The surface this nanobody covers on the Sulfitobacter RNase NYN domain-containing protein is a largely hydrophobic beta strand, together with the helices and loops beside it.

Target sequence: MKPNLLIDGSNVLFWVGNKPQADIPALVTRALVARRFIPAVYFDNSIFLHMQQDLIDQLATLAHVVIAPAGTPADALLLEASGQGRRQIVSNDRFRAWRTQHPALQAKWLVTGRIEKGGRASFSKKLKPALL

Starting nanobody: QVQLVESGGGLVQAGGSLRLSCAASGRTSGTYAMGWFRRAPGKEREFVATINVSRGSTFYTDSVKGRFTISRDHAKNTVSLQMNSLRPEDTAVYYCAALLTYVVNAYPEDVDYWGQGTRVTVSA

Predicted complex (target, then binder):
């Protein structure tokens, strides 16, 4: 099954307390799978400093998990995989550093979110239904 | 420009074992994962296992967990798949794969280089 939504896993990792929280990428991914998305989750190579292999493997049962090679920013892979907005990106990053290389990047391609009190993930209204 | 050559396929009785090997040659720098896929008659290629070439971490499809083991011999630039407790439904052409980006649970579309395949037949 081909992914229809992209998750900036390296960004999502920091959604709680602005610190790396190893369980948050799976929490966000489960919320999106429950909405019938088929996500692909992208991480920088540094993810091995923040998530143990067993948590990465658990995430891989839920979603397509891509880890960028050392020296390659995950943002580059993520923006390429977006296909000019054909697949939205879940991230709180605005990707300002990438606007020169991706001048067509539009805010509607980017879906922001947070972890609510009580532990539920919520997403901006820009998130399109999975059936589209 | 990576070239992958599989070996070790054959005919085996159910419950038996086989070891597949894949020799990688050419410009193998920049390969971040190697793995195995298989294609049963009338089906699409499906993921079997991956190994991260630098860290050695492995991931398996559910149907082979506990029976198959992927390993890498760094010195010989080879990856192997030890297949134990084989079942008739494991009958397939097995393909070695190389990935320039580590994808834990890879799809065929993530593969950058394919081997030619080696046939495994498991008789009842």
């Amino acid at each position: 099954m081909k992914p229809n939504l992209l998750i900036d896993g390296s960004n999502v990792l920091f959604w709680v307390g602005n610190k790396p929280q190893a369980d948050i990428p799976a929490l966000v991914t489960r919320a999106l799978v429950a909405r019938r998305f088929i996500p692909a989750v992208y991480f920088d190579n540094s993810i091995f400093l923040h998530m143990q292999q067993d948590l990465i493997d658990q995430l891989a049962t839920l979603a397509h998990v891509v880890i960028a090679p050392a020296g390659t920013p995950a943002d580059a892979l993520l923006l390429e995989a977006s296909g000019q907005g054909r697949r939205q990106i879940v991230s709180n990053d605005r990707f300002r550093a990438w606007r020169t290389q991706h001048p067509a990047l539009q805010a509607k391609w980017l879906v922001t979110g947070r972890i609510e009190k009580g532990g539920r993930a919520s997403f901006s209204k820009k998130l399109k239904p999975a059936l589209l | 420009q990576v070239q992958l050559v599989e070996s070790g396929g054959g005919l085996v009785q159910a419950g038996g074992s086989l070891r597949l090997s894949c020799a990688a040659s050419g410009r193998t720098s920049g390969t971040y994962a190697m793995g195995w896929f298989r294609r049963a008659p009338g089906k699409e290629r499906e993921f079997v296992a991956t190994i991260n070439v630098s860290r050695g971490s492995t991931f398996y499809t559910d149907s082979v967990k506990g029976r198959f083991t992927i390993s890498r011999d760094h010195a010989k630039n080879t990856v192997s798949l030890q297949m134990n407790s084989l079942r008739p439904e494991d009958t397939a052409v097995y393909y070695c794969a190389a990935l320039l980006t580590y994808v834990v649970n890879a799809y065929p579309e993530d593969v950058d280089y394919w081997g030619q395949g080696t046939r495994v037949t498991v008789s009842a």

Nothing here is measured: the structures are predicted, and each effect on binding reflects how a model judges the interface. Numbering is sequential along each chain, not an antibody scheme.

At the start, binder Y102 and V104 in CDR3 make backbone hydrogen bonds with I67 and V65 of the target strand. CDR2 meets the helices, and CDR1 reaches target P69. Each design below mutates the baseline, meaning the best design so far.

With N to F at position 105, computed binding goes down sharply. Binder N105, in CDR3, packs against target A60 and hydrogen-bonds to the backbone of target A60, A63 and V65. Phenylalanine has no side-chain group to make such bonds, which may be why the mutant cannot be placed reliably.

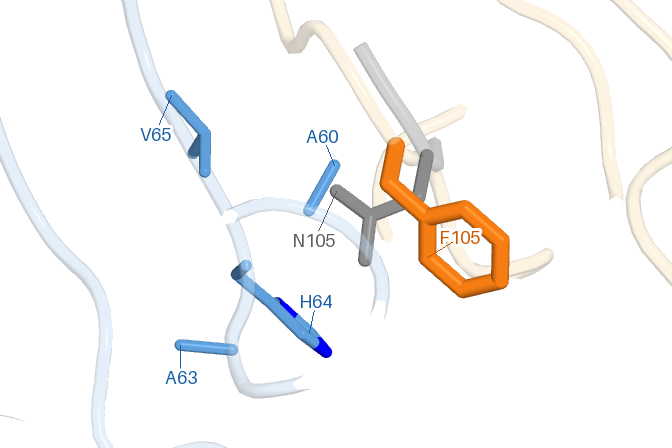
N to F at position 105 beside target A60, A63 and V65, with the old side chain gray, the new one orange and target residues blue. Throughout, dashed lines are the polar contacts of just the one model drawn; some don't hold up in repeat predictions, and the text doesn't count them.

R to S at position 55 underperforms in silico. The CDR2 arginine lies against target F48, where its long chain and flat tip can cover an aromatic ring. Serine is probably too short for that, though the mutant's pose is too uncertain to tell.

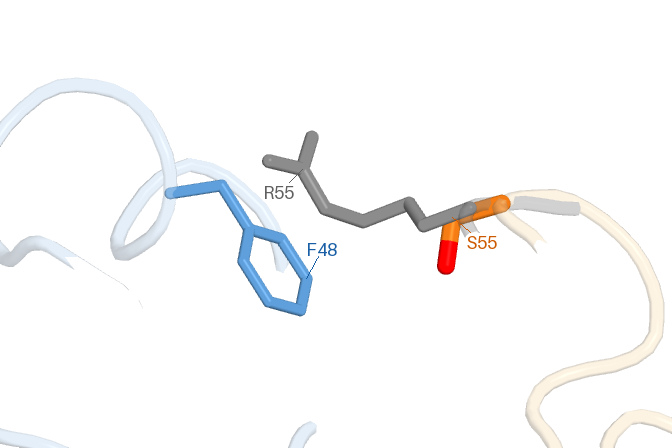
R to S at position 55, with target F48.

Combining Y to R at position 32 with V to Q at position 103 leaves computed binding about level. Binder R32 rests on target P69 as the tyrosine does. Binder Q103 still meets target V66 and trades packing against target H64 for a hydrogen bond to it. Both sites seem to accept long polar side chains, but the baseline stays.

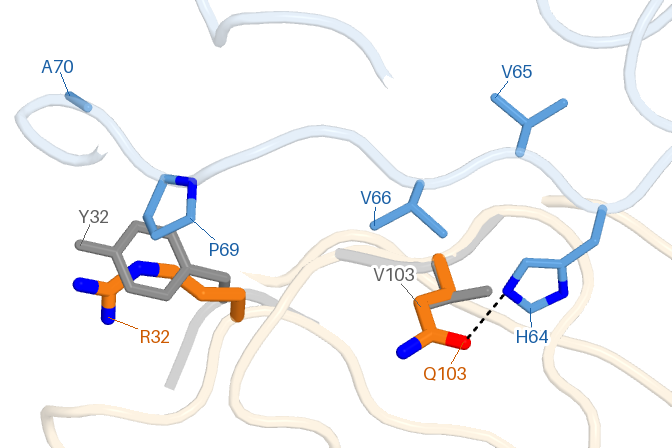
Y to R at position 32 and V to Q at position 103, with target H64, V66 and P69.

F to V at position 59 underperforms badly in silico. The ring of binder F59, in CDR2, spans D57 and A60 on a target helix. Valine is also hydrophobic but presumably lacks the reach, and no trustworthy pose emerges.

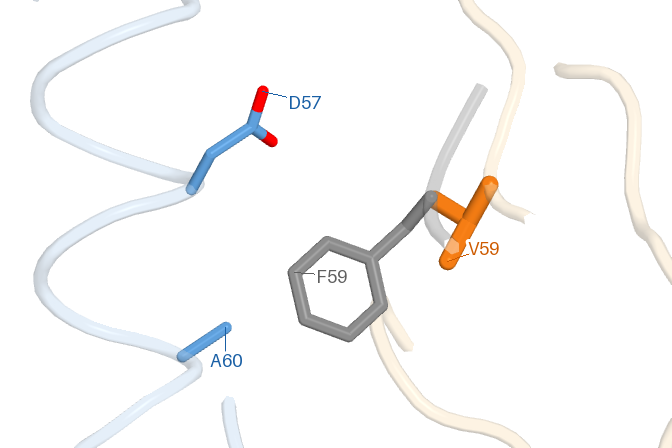
F to V at position 59, with target D57 and A60.

Y to I at position 107 outperforms the baseline in silico. The CDR3 tyrosine contacts target H64, while isoleucine contacts both H64 and target K2. A compact, branched side chain may fit better between the histidine ring and the lysine's hydrocarbon stem. This design becomes the baseline.

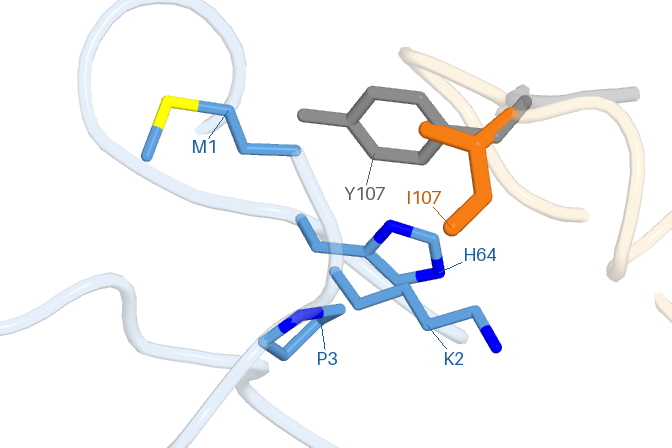
Y to I at position 107, with target K2 and H64.

Pair N to S at position 52 with Y to L at position 102, and computed binding goes far down. Binder N52 only grazes target F48, whereas binder Y102 packs against target I67 and pairs with its backbone. That makes the tyrosine the likelier cause, but two mutations and an uncertain pose leave the question open.

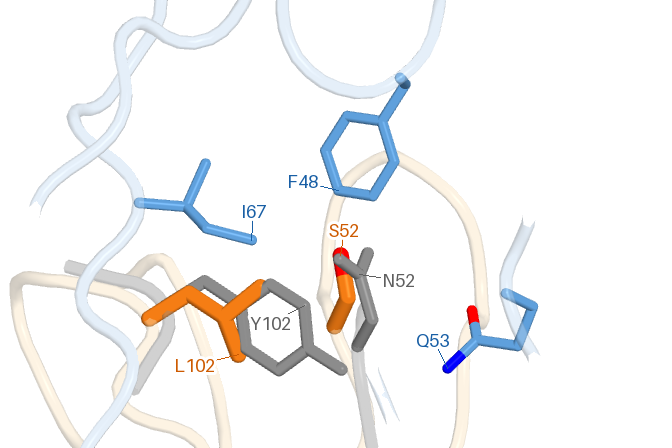
N to S at position 52 and Y to L at position 102, with target F48, Q53 and I67.

On its own, Y to T at position 102 underperforms heavily in silico. Threonine suits beta strands and could in principle keep the backbone bond to target I67, yet the model finds no convincing placement. The large tyrosine side chain may help seat this stretch of CDR3.

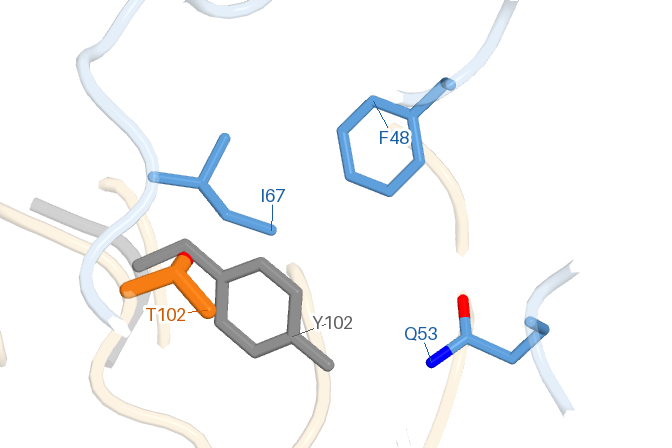
Y to T at position 102, with target F48, Q53 and I67.

F to Q at position 59 plus T to V at position 101 sends computed binding steeply down. The first mutation removes the ring lying over target D57 and A60. The second removes a hydroxyl from a residue that only brushes target V66, I67, P69 and L77. The new contacts are unresolved and neither mutation is isolated, although the result fits a need for binder F59.

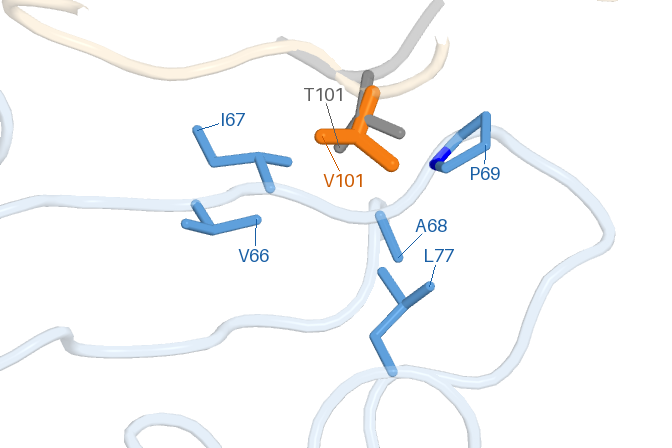
T to V at position 101, with target V66, I67, P69 and L77.

The design with Y to F at position 102 and D to G at position 110 underperforms by a wide margin in silico. In the baseline, binder Y102 sits against target I67, and binder D110 skims target H64. Losing the hydroxyl could matter, as could a glycine loosening CDR3, but there is no dependable pose to interpret.

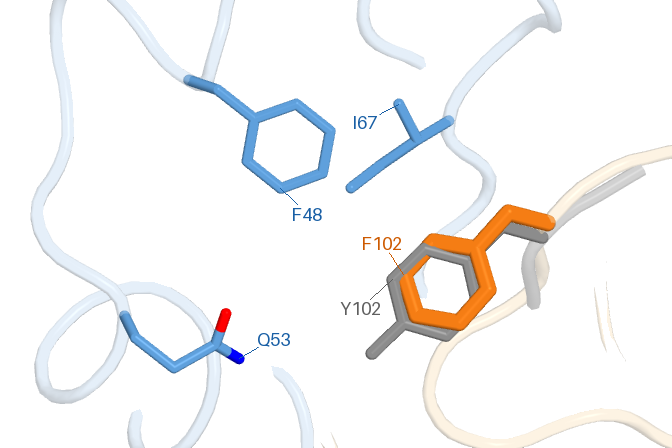
Y to F at position 102, with target F48, Q53 and I67.

With T to I at position 31 and Y to S at position 32, computed binding goes up. Binder position 31 makes no stable target contact either way, and S32 only brushes target P69, where the tyrosine packs. The contacts do not explain the gain, and neither CDR1 mutation can take sole credit. Both join I107 in the baseline.

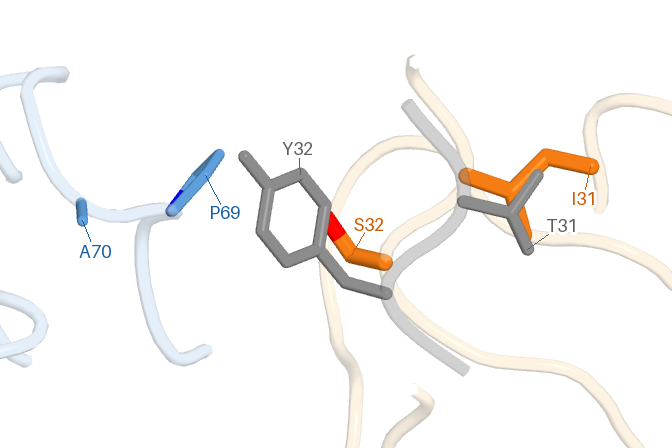
T to I at position 31 and Y to S at position 32, with target P69 and A70.

R to N at position 55 together with Y to K at position 102 strongly underperforms in silico. Both original residues lean on target F48 in this baseline, and Y102 also engages target I67. A short amide and a flexible, charged chain plausibly suit that hydrophobic patch less well, though the mutant's placement is unclear.

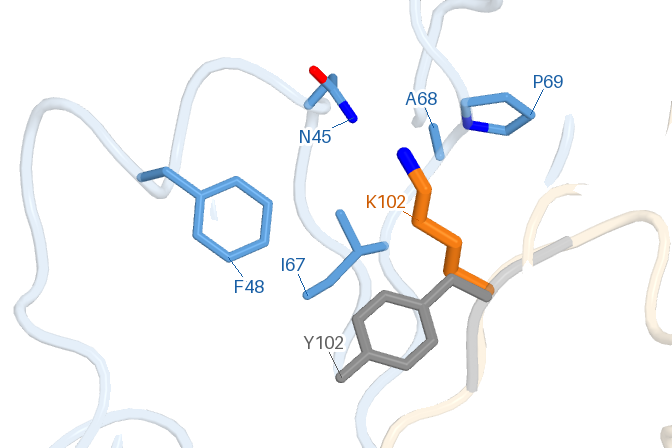
Y to K at position 102, with target N45, F48 and I67.

Computed binding goes down a long way with S to I at position 32 and N to G at position 105. Binder I32 has no lasting target contact. Binder G105 loses the hydrogen bonds to target A60, A63 and V65 and merely grazes target H64. Elsewhere, binder V104 and E109 stop packing against target V65 and K2 respectively, while binder S57 gains packing against target Q53. The missing asparagine is the likely cause, since replacing it alone is also costly.

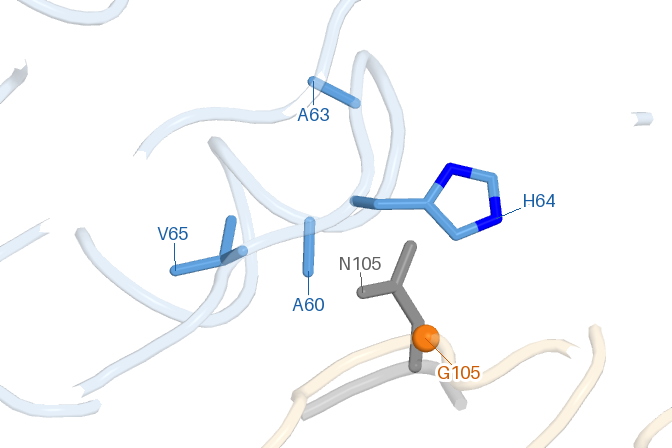
N to G at position 105, with target A60, A63, H64 and V65.

V to W at position 53 roughly matches the baseline in silico. Neither side chain at this CDR2 position holds a target contact, which probably explains why the bulk is tolerated. Binder Y102 loses its packing against target F48 at no evident cost. The mutation is not kept.

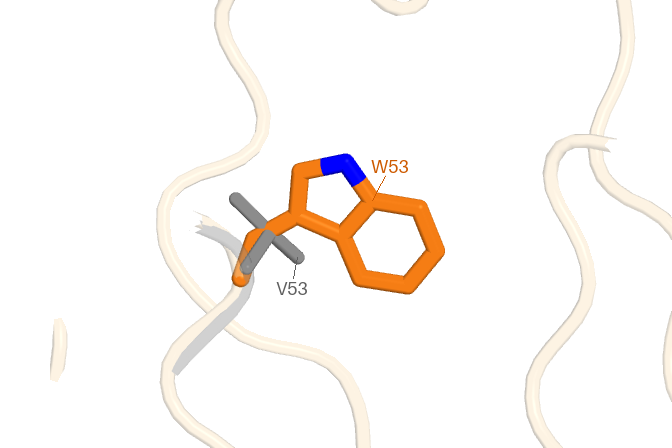
V to W at position 53, with no target residue near enough to draw.

Y to F at position 102, this time alone, underperforms markedly in silico. Binder F102 keeps the backbone bond and packing with target I67 but leaves target F48. Binder S57 also loses its hydrogen bond to target Q53, and binder E109 its packing against target K2. The only chemical difference is the hydroxyl, so it may help position the loops, although no hydrogen bond to the target is identified for it.

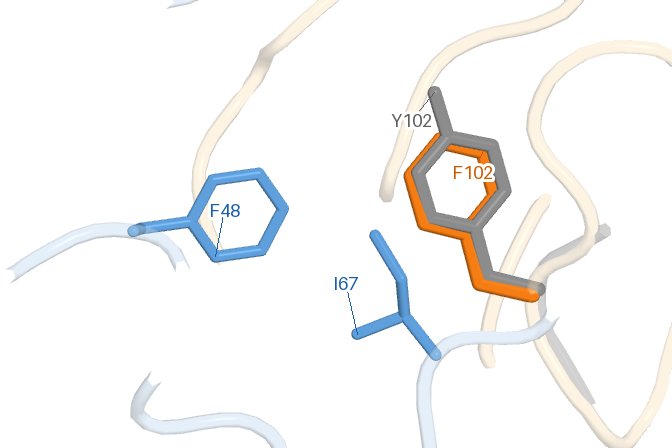
Y to F at position 102, with target F48 and I67.

Computed binding holds about steady with L to A at position 100. Both side chains make only glancing contact with target P69, so the leucine seems to add little. Binder Y102 again comes away from target F48, suggesting that this loss alone does not explain the phenylalanine result. The baseline is unchanged.

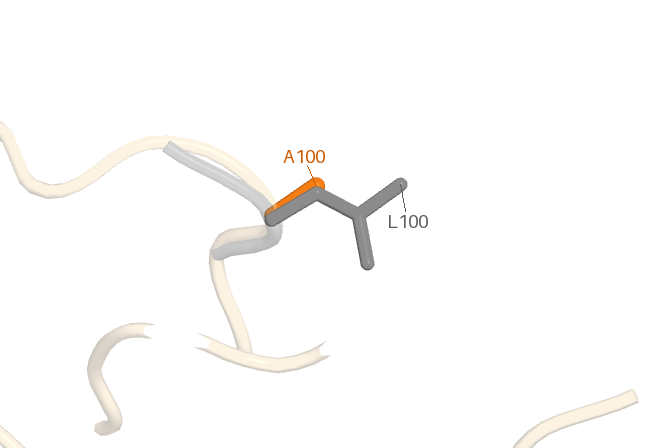
L to A at position 100, with no target residue near enough to draw.

Y to D at position 102 takes computed binding far down. Binder D102 keeps the backbone bond to target I67 but packs against neither it nor target F48. Binder S57 swaps its hydrogen bond to target Q53 for packing, and binder I107 regains a contact with target K2 that the baseline lacks. Backbone pairing apparently cannot compensate for a short, charged side chain on a hydrophobic patch.

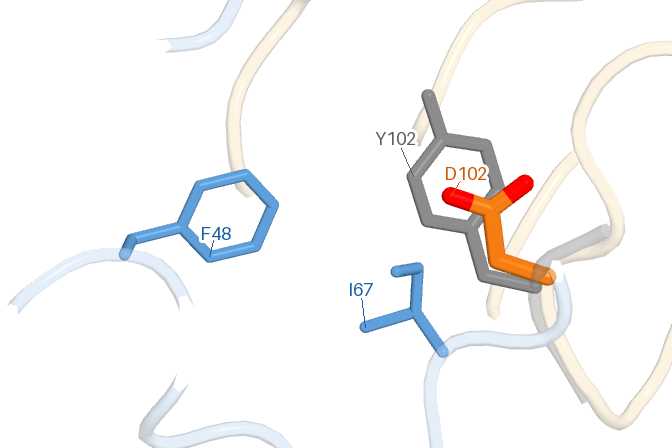
Y to D at position 102, with target F48 and I67.

The best design overall carries T to I at position 31, Y to S at position 32 and Y to I at position 107. It far outperforms the start in silico, with a moderately confident predicted interface that includes a salt bridge from binder E109 to target K2.

Final nanobody: QVQLVESGGGLVQAGGSLRLSCAASGRTSGISAMGWFRRAPGKEREFVATINVSRGSTFYTDSVKGRFTISRDHAKNTVSLQMNSLRPEDTAVYYCAALLTYVVNAIPEDVDYWGQGTRVTVSA

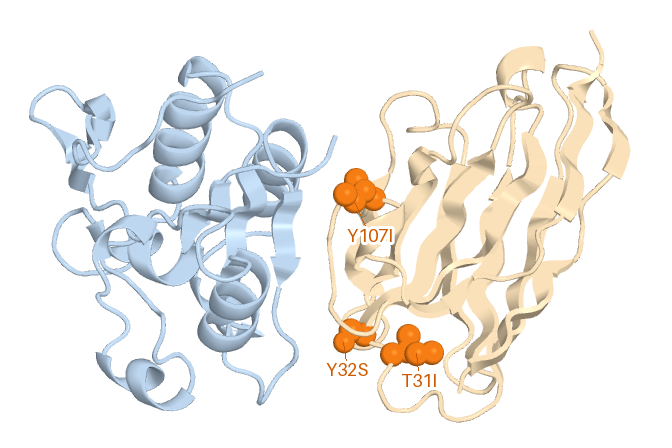
The whole final complex, with the target pale blue, the binder pale orange and side chains that differ from the start as orange spheres.

For this target, the predictions favor a CDR3 that pairs with the strand through the backbone of binder positions 102 and 104. They favor tyrosine specifically at 102, and asparagine at 105 to bond with the target backbone. In CDR2, they prefer the ring of F59 over the helix and the long R55 against target F48. Every design replacing one of those four side chains underperforms in silico, so avoid shrinking them or removing their polar groups.

The room for change lies around that core. Isoleucine is favored over tyrosine at binder position 107, and I31 with S32 is favored as a pair. Binder positions 53, 100 and 103 tolerate the mutations tried, without a clear gain in computed binding.